Side-chain edits in a nanobody modelled against a Leptospira ryugenii OB-fold protein

The target is the ChsH2 C-terminal OB-fold domain-containing protein of Leptospira ryugenii, possibly one domain of it.

Target sequence: MNTLEWKGTQCKECGFIVAEDVLDCPSCGSSNLESVPIPETGAIYSFTVVHVGFGYMAERAPYILAIIELNPATKLTTVLEDVSDLQKIKIGTQVKLKRIDDQIGPIFSPT

Starting nanobody (the binder), numbered sequentially along the chain: EVQLVESGGGLVQAGGSLRLSCVASGIPFGLPFMAWYRQPPGNERDWVATIEFRVIEYADSVKGRFTVSRDNAKNTLYLQMNSLEPEDTATYYCWDILNEIWGQGTLVTVSS

Binding was never measured, and every structure and outcome below is a computed prediction.

Step 1. Together, P32Y in CDR1 and R54Y in CDR2 are predicted to stabilize the complex. Binder P32 lay against target L65 and T77; the tyrosine keeps T77 and reaches target E20 with a hydrogen bond. Binder Y54 preserves the arginine's main-chain hydrogen bond to target Q103 and adds packing against target W6 and I104, nonpolar partners that plausibly suit a ring. Either edit could be responsible, and both enter the running best.

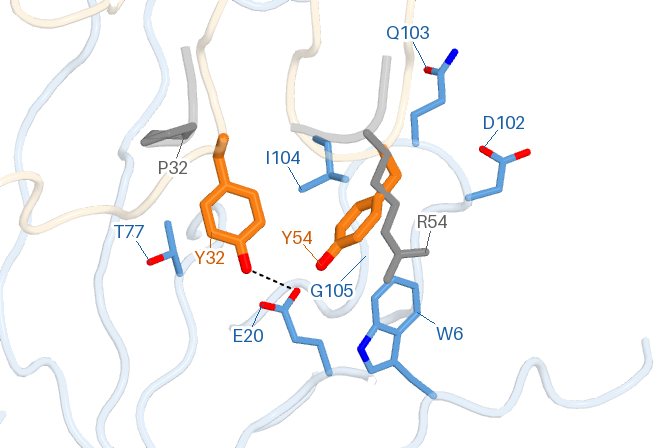
R54Y and P32Y near target W6, E20, T77, Q103 and I104, with old side chains gray, new ones orange and target residues blue. These views use one predicted model apiece and draw its polar contacts as dashes; some don't hold up in repeat predictions, and the text doesn't count them.

Step 2. The calculation strongly disfavors Y32D with E52H. No reliable pose emerges, so only the former contacts can be read. Binder Y32 hydrogen-bonded to target E20, which an aspartate might repel, while E52 in CDR2 rested against target F54 and Y56. Neither edit is kept.

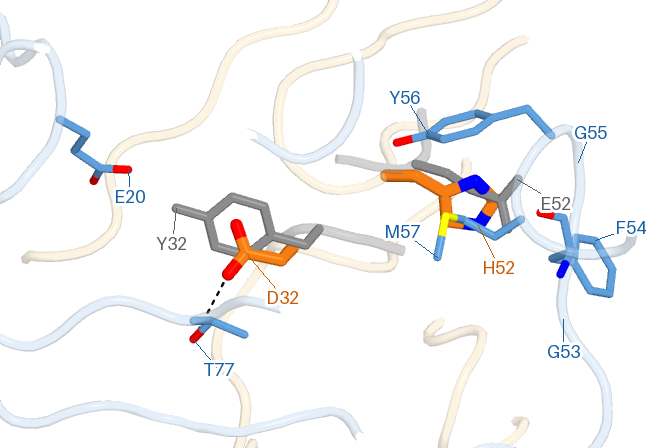
E52H and Y32D with target E20, F54, Y56 and T77.

Step 3. With E52S and the CDR3 edits I97R and L98I, predicted binding is reduced. Binder S52 hydrogen-bonds to the backbone of target F54 but lacks the glutamate's packing on F54 and Y56. Binder R97 stays against target F54 and bonds to the backbone of target V52, while binder residue 98 moves from target V50 to L65. The new hydrogen bonds may not repay the lost packing and the cost of a charge beside nonpolar groups. The running best stands.

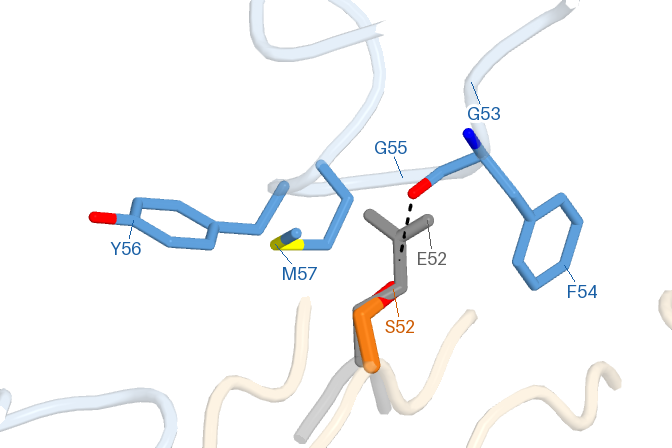
E52S beside target G53, F54, G55, Y56 and M57.

Step 4. F29I and Y32S, both in CDR1, are predicted to destabilize the complex severely. The variant cannot be placed with confidence. In the running best, binder F29 nestles among target F47, T48, L65, A66, I67 and T77. Isoleucine may fill this largely hydrophobic patch poorly, and serine is probably too short to replace the bond from binder Y32 to target E20. Both are dropped.

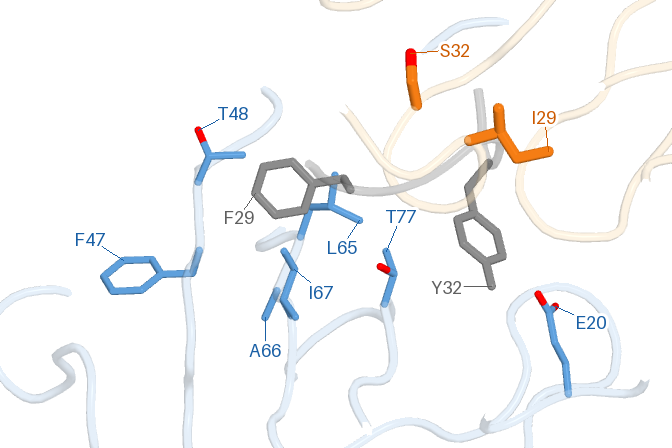
F29I and Y32S, overlaid on the running best's pose, with target E20, F47, L65, I67 and T77.

Step 5. Combining F29R with E52D greatly reduces predicted binding. Again there is no dependable pose. Arginine would bring a charge to the patch occupied by binder F29, and aspartate shortens the side chain that lay against target F54 and Y56. Either could be costly, and neither is retained.

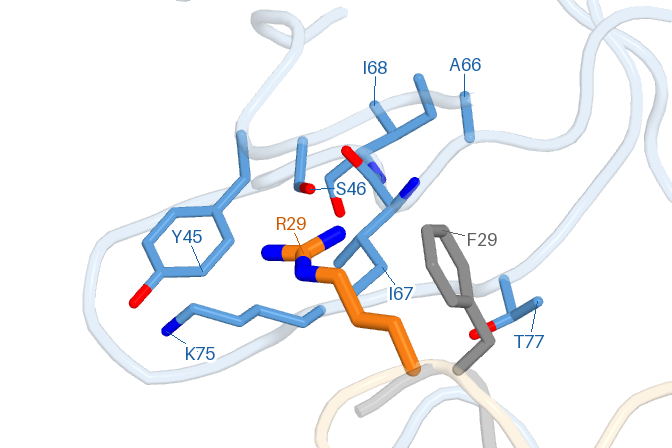
F29R, overlaid on the running best's pose, near target S46, A66, I67 and T77.

Step 6. T50S and V55I in CDR2, with I97L in CDR3, are favored by the calculation. Binder S50 still touches target F54, and I55 keeps the valine's partners, target Y56 and Q103. Binder L97 extends from target F54 alone to V52 and G53 as well. Binder A35 also meets target F54, and binder E52 trades its contacts with target Y56 for a hydrogen bond to the backbone of M57. A closer fit around the target's F54 loop is a plausible cause, though no edit is isolated. All three carry forward.

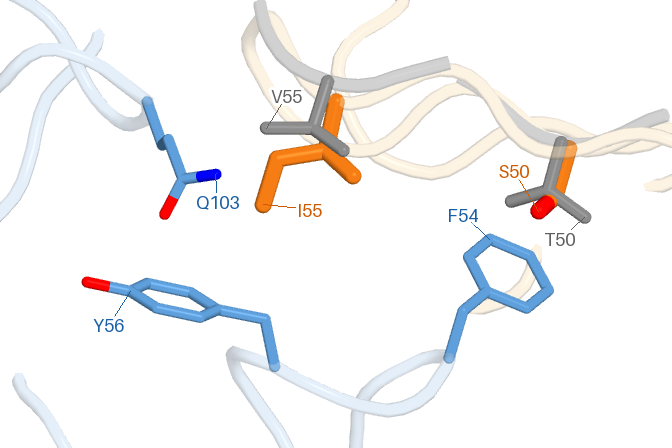
V55I and T50S with target F54, Y56 and Q103.

Step 7. Predicted binding improves with F33L in CDR1 and E57K in CDR2. Binder F33 packed against target M57, Y63 and L65, whereas the leucine only grazes target V50, G53, F54 and Y63. Binder F53 gains target Y63, and binder F29 loses its packing on target T77. Binder residue 57 has no persistent contact before or after. The smaller leucine may make room for binder F53, but the contacts do not clearly explain the gain. This variant becomes the running best.

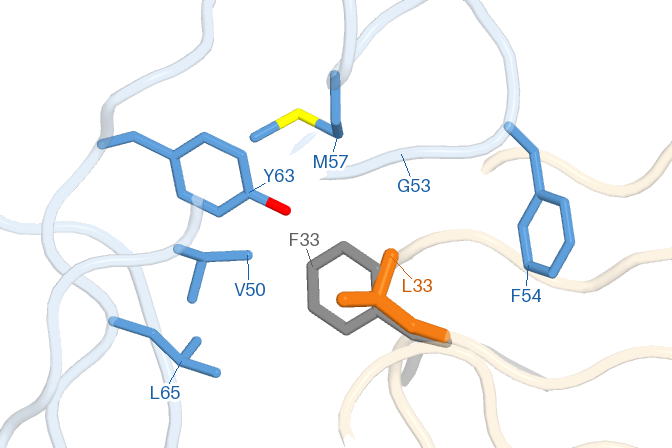
F33L among target V50, G53, F54, M57, Y63 and L65.

Step 8. F29M, I51L and L97H are strongly disfavored by the calculation. Binder M29 retains target F47, L65 and I67 and the main-chain bond to T77, but gives up S46, T48 and A66. Binder residue 51 only brushes target F54 in either form. Binder H97 exchanges packing on target V52 and G53 for a hydrogen bond to the V52 backbone, and binder A35 and S50 leave target F54. New polar links from binder R70 and N72 to target E20 apparently cannot offset the thinner packing. The edits are discarded.

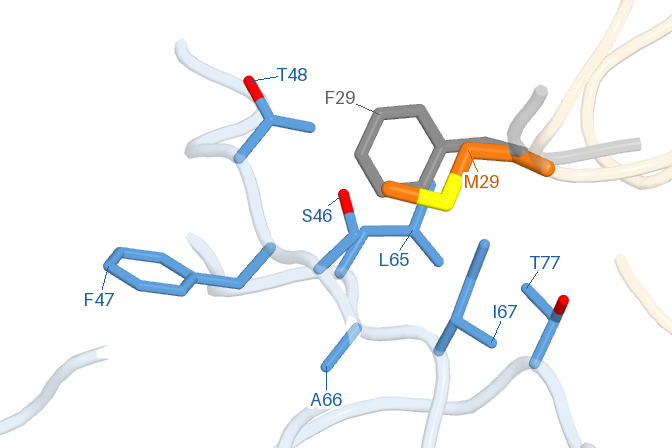
F29M with target S46, F47, T48, L65, A66 and I67.

Step 9. The adjacent CDR2 edits F53L and Y54F are predicted to destabilize the complex substantially. Binder F53 spanned target M57, Y63, L65, V79 and I104; leucine reaches only M57 and V79. The new phenylalanine at binder position 54 keeps target W6 but loses Q103, I104 and G105, including the main-chain bond. Since that bond does not involve the tyrosine hydroxyl, its loss suggests a displaced loop. Neither edit is adopted.

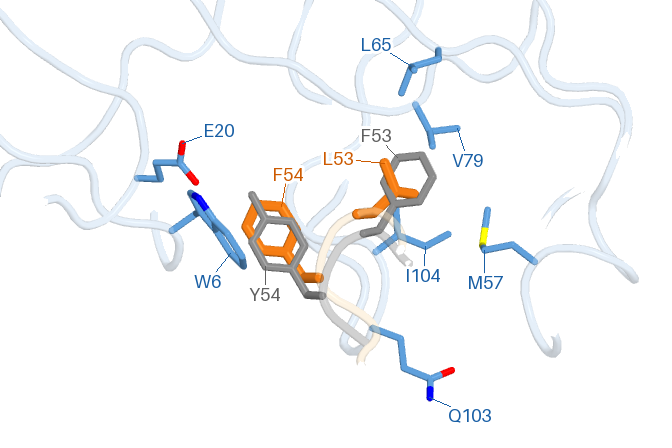
Y54F and F53L with target W6, M57, L65, V79, Q103 and I104.

Step 10. When F53L is paired with P28L in CDR1, predicted binding falls sharply. Binder residue 28 skims target I67 as either proline or leucine, while binder L53 holds only target M57. The main-chain bonds from binder F29 to target T77 and from binder Y54 to target Q103 both disappear. The resemblance to step 9 suggests that the F53 ring helps seat CDR2. The running best is unchanged.

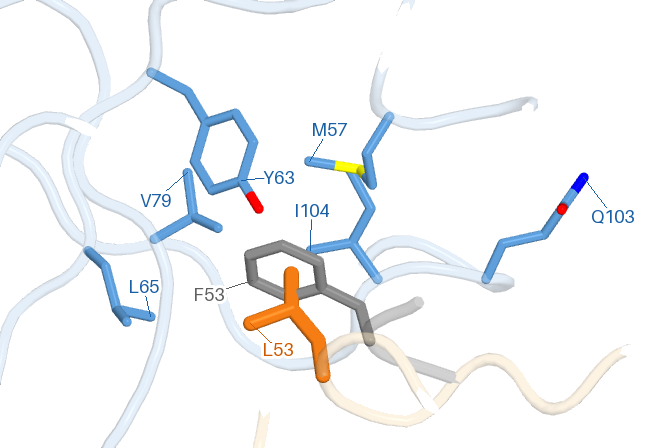
F53L near target M57, Y63, L65, V79 and I104.

Step 11. F29L, L33F and L98Y together are heavily disfavored by the calculation. No trustworthy pose is found. The edits remove the binder's F29 ring from the patch around target L65, restore the bulk removed in step 7, and enlarge the CDR3 residue that touched target V50. Their effects cannot be separated, and none is kept.

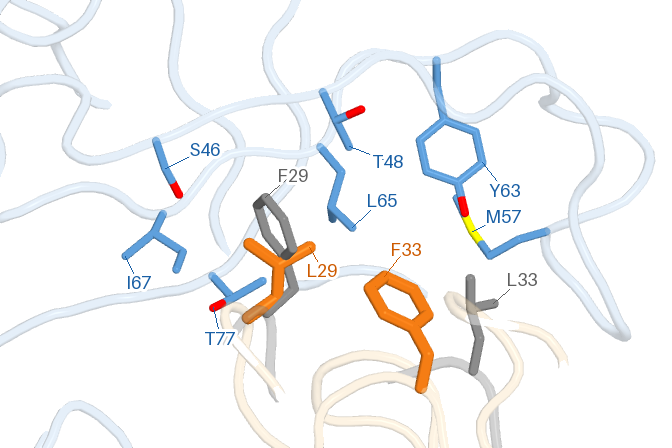
F29L and L33F with target T48, M57, Y63, L65 and I67.

Step 12. P28R with Y32S leaves predicted binding much reduced. Binder R28 gains a hydrogen bond to target S46, but S32 scarcely reaches target T77, where the tyrosine packed. In CDR2, binder Y54 loses target Q103, and binder E52 loses its bond to target M57. Removing a rigid proline and a large ring may unsettle CDR1 and, through it, the neighboring loop. Both are set aside.

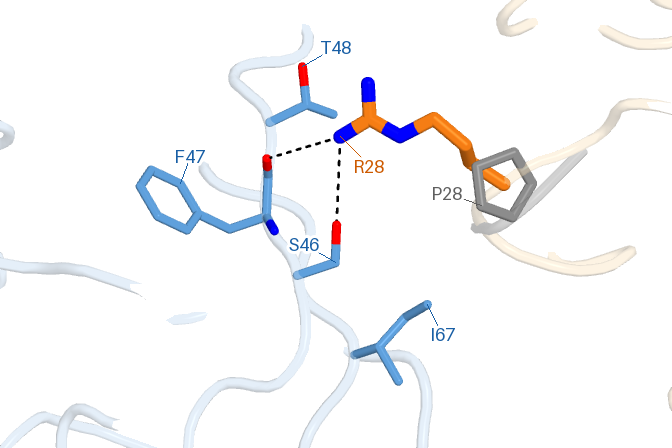
P28R beside target S46, F47, T48 and I67.

Step 13. Reverting two positions, L33F and Y54R, is predicted to destabilize the complex markedly. Binder F33 settles on target L65, while binder F53 loses target Y63, consistent with crowding between the rings. Binder R54 keeps target W6 and Q103 but not I104 or G105, and binder A35 and S50 lose target F54. The running best retains L33 and Y54.

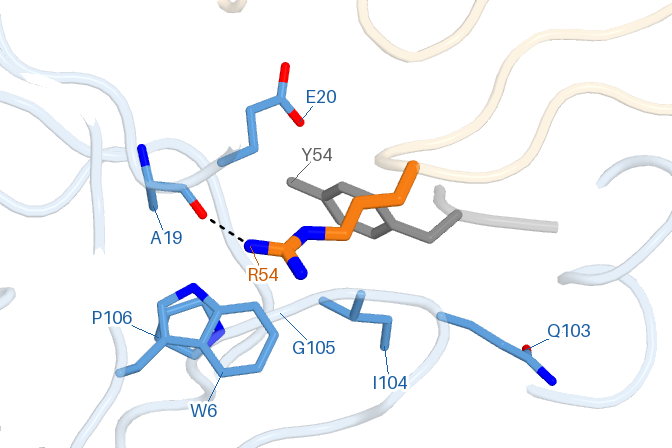
Y54R with target W6, Q103, I104 and G105.

Step 14. P28L with L97I reduces predicted binding. Binder L28 packs more fully on target I67 than proline did, but binder I97 touches only target F54, losing V52 and G53. Binder A35, S50 and E52 also lose interactions with target F54. Isoleucine branches closer to the backbone than leucine and may fit this loop less well. Neither edit carries forward.

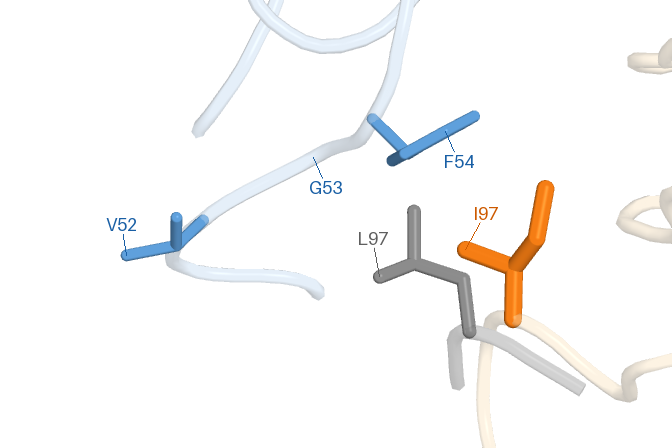
L97I against target V52, G53 and F54.

Step 15. The calculation disfavors Y54R with L97I by a wide margin. Binder R54 maintains target Q103, I104 and G105 but loses W6, and binder I97 loses target G53. These modest contact changes only partly explain the drop. Its size relative to step 14, which shares L97I, points toward the arginine, though the partner edits differ. The running best stays.

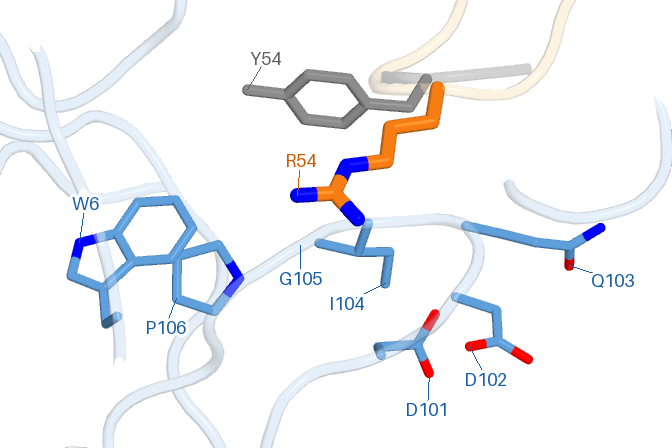
Y54R near target W6, D102, Q103, I104 and G105.

Step 16. Predicted binding is far weaker with F29S, Y54R and L97M. The pose shifts. Binder S29 keeps the main-chain bond to target T77 but packs only on I67, binder R54 again misses target W6, and binder M97 touches only target F54. Packing thins in all three CDRs, which probably explains the result. All three edits are dropped.

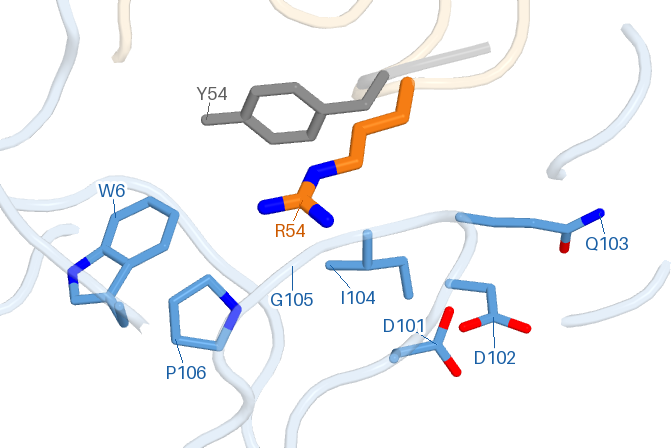
Y54R with target W6, Q103, I104, G105 and P106.

Step 17. S50M, Y54W and I55K leave predicted binding essentially unchanged. Binder M50 still meets target F54. Binder W54 keeps target W6, Q103 and I104, exchanges G105 for E20, and adds a hydrogen bond to the I104 backbone. Binder K55 moves from target Y56 to D102 while retaining Q103. A larger ring appears tolerated at binder position 54, although gains and losses may cancel. The running best is not replaced.

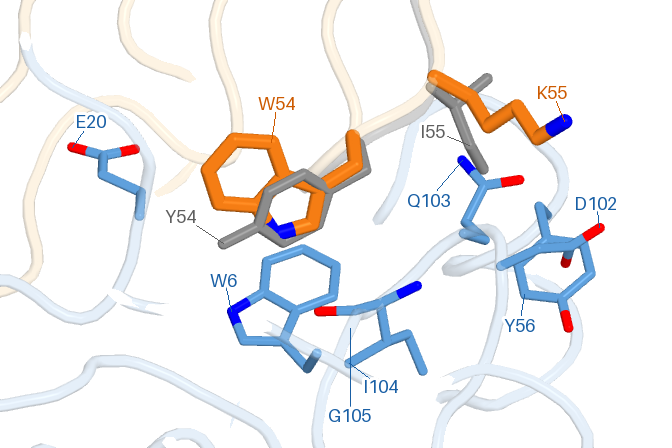
Y54W and I55K with target W6, E20, Y56, D102, Q103 and I104.

The best design overall is that of step 7, carrying P32Y, F33L, T50S, R54Y, V55I, E57K and I97L. The calculation favors it strongly over the start and models its interface with confidence.

Final sequence: EVQLVESGGGLVQAGGSLRLSCVASGIPFGLYLMAWYRQPPGNERDWVASIEFYIIKYADSVKGRFTVSRDNAKNTLYLQMNSLEPEDTATYYCWDLLNEIWGQGTLVTVSS

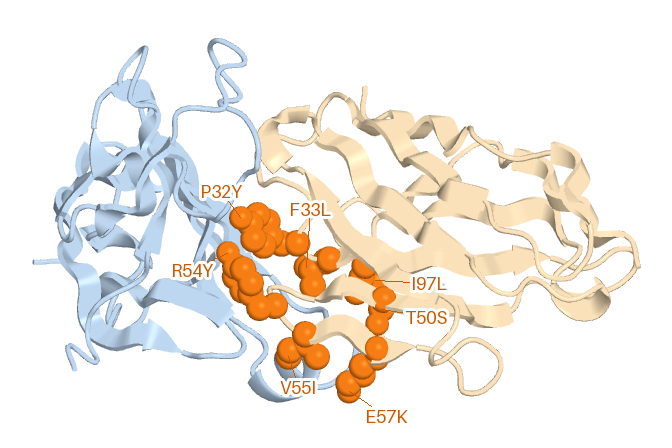
The whole final complex, with the target pale blue, the binder pale orange and side chains that differ from the start as orange spheres.

The predictions favor a binder that covers this target's nonpolar surfaces with well-fitted, often aromatic side chains, although edits always came in groups and each preference is an inference. Phenylalanine is preferred at binder position 29, against target F47, T48, L65 and I67, and at binder position 53, against target M57, Y63, L65, V79 and I104. Binder position 54 suits tyrosine, or perhaps tryptophan, covering target W6 and I104 while its main chain bonds to Q103. Binder Y32 rests on target T77; its early hydrogen bond to target E20 is absent from the final model.

Around the target's F54 loop, the predictions favor binder L97 for packing and binder E52 for hydrogen bonds to the backbone, with binder A35, S50 and W95 also touching the ring. Leucine is preferred to phenylalanine at binder position 33, and positions 50 and 55 appear more permissive. The calculation disfavors variants that remove the ring at binder positions 29, 32 or 53, return arginine to 54, replace E52, or put polar side chains at 97. New hydrogen bonds generally do not make up for lost packing in these models.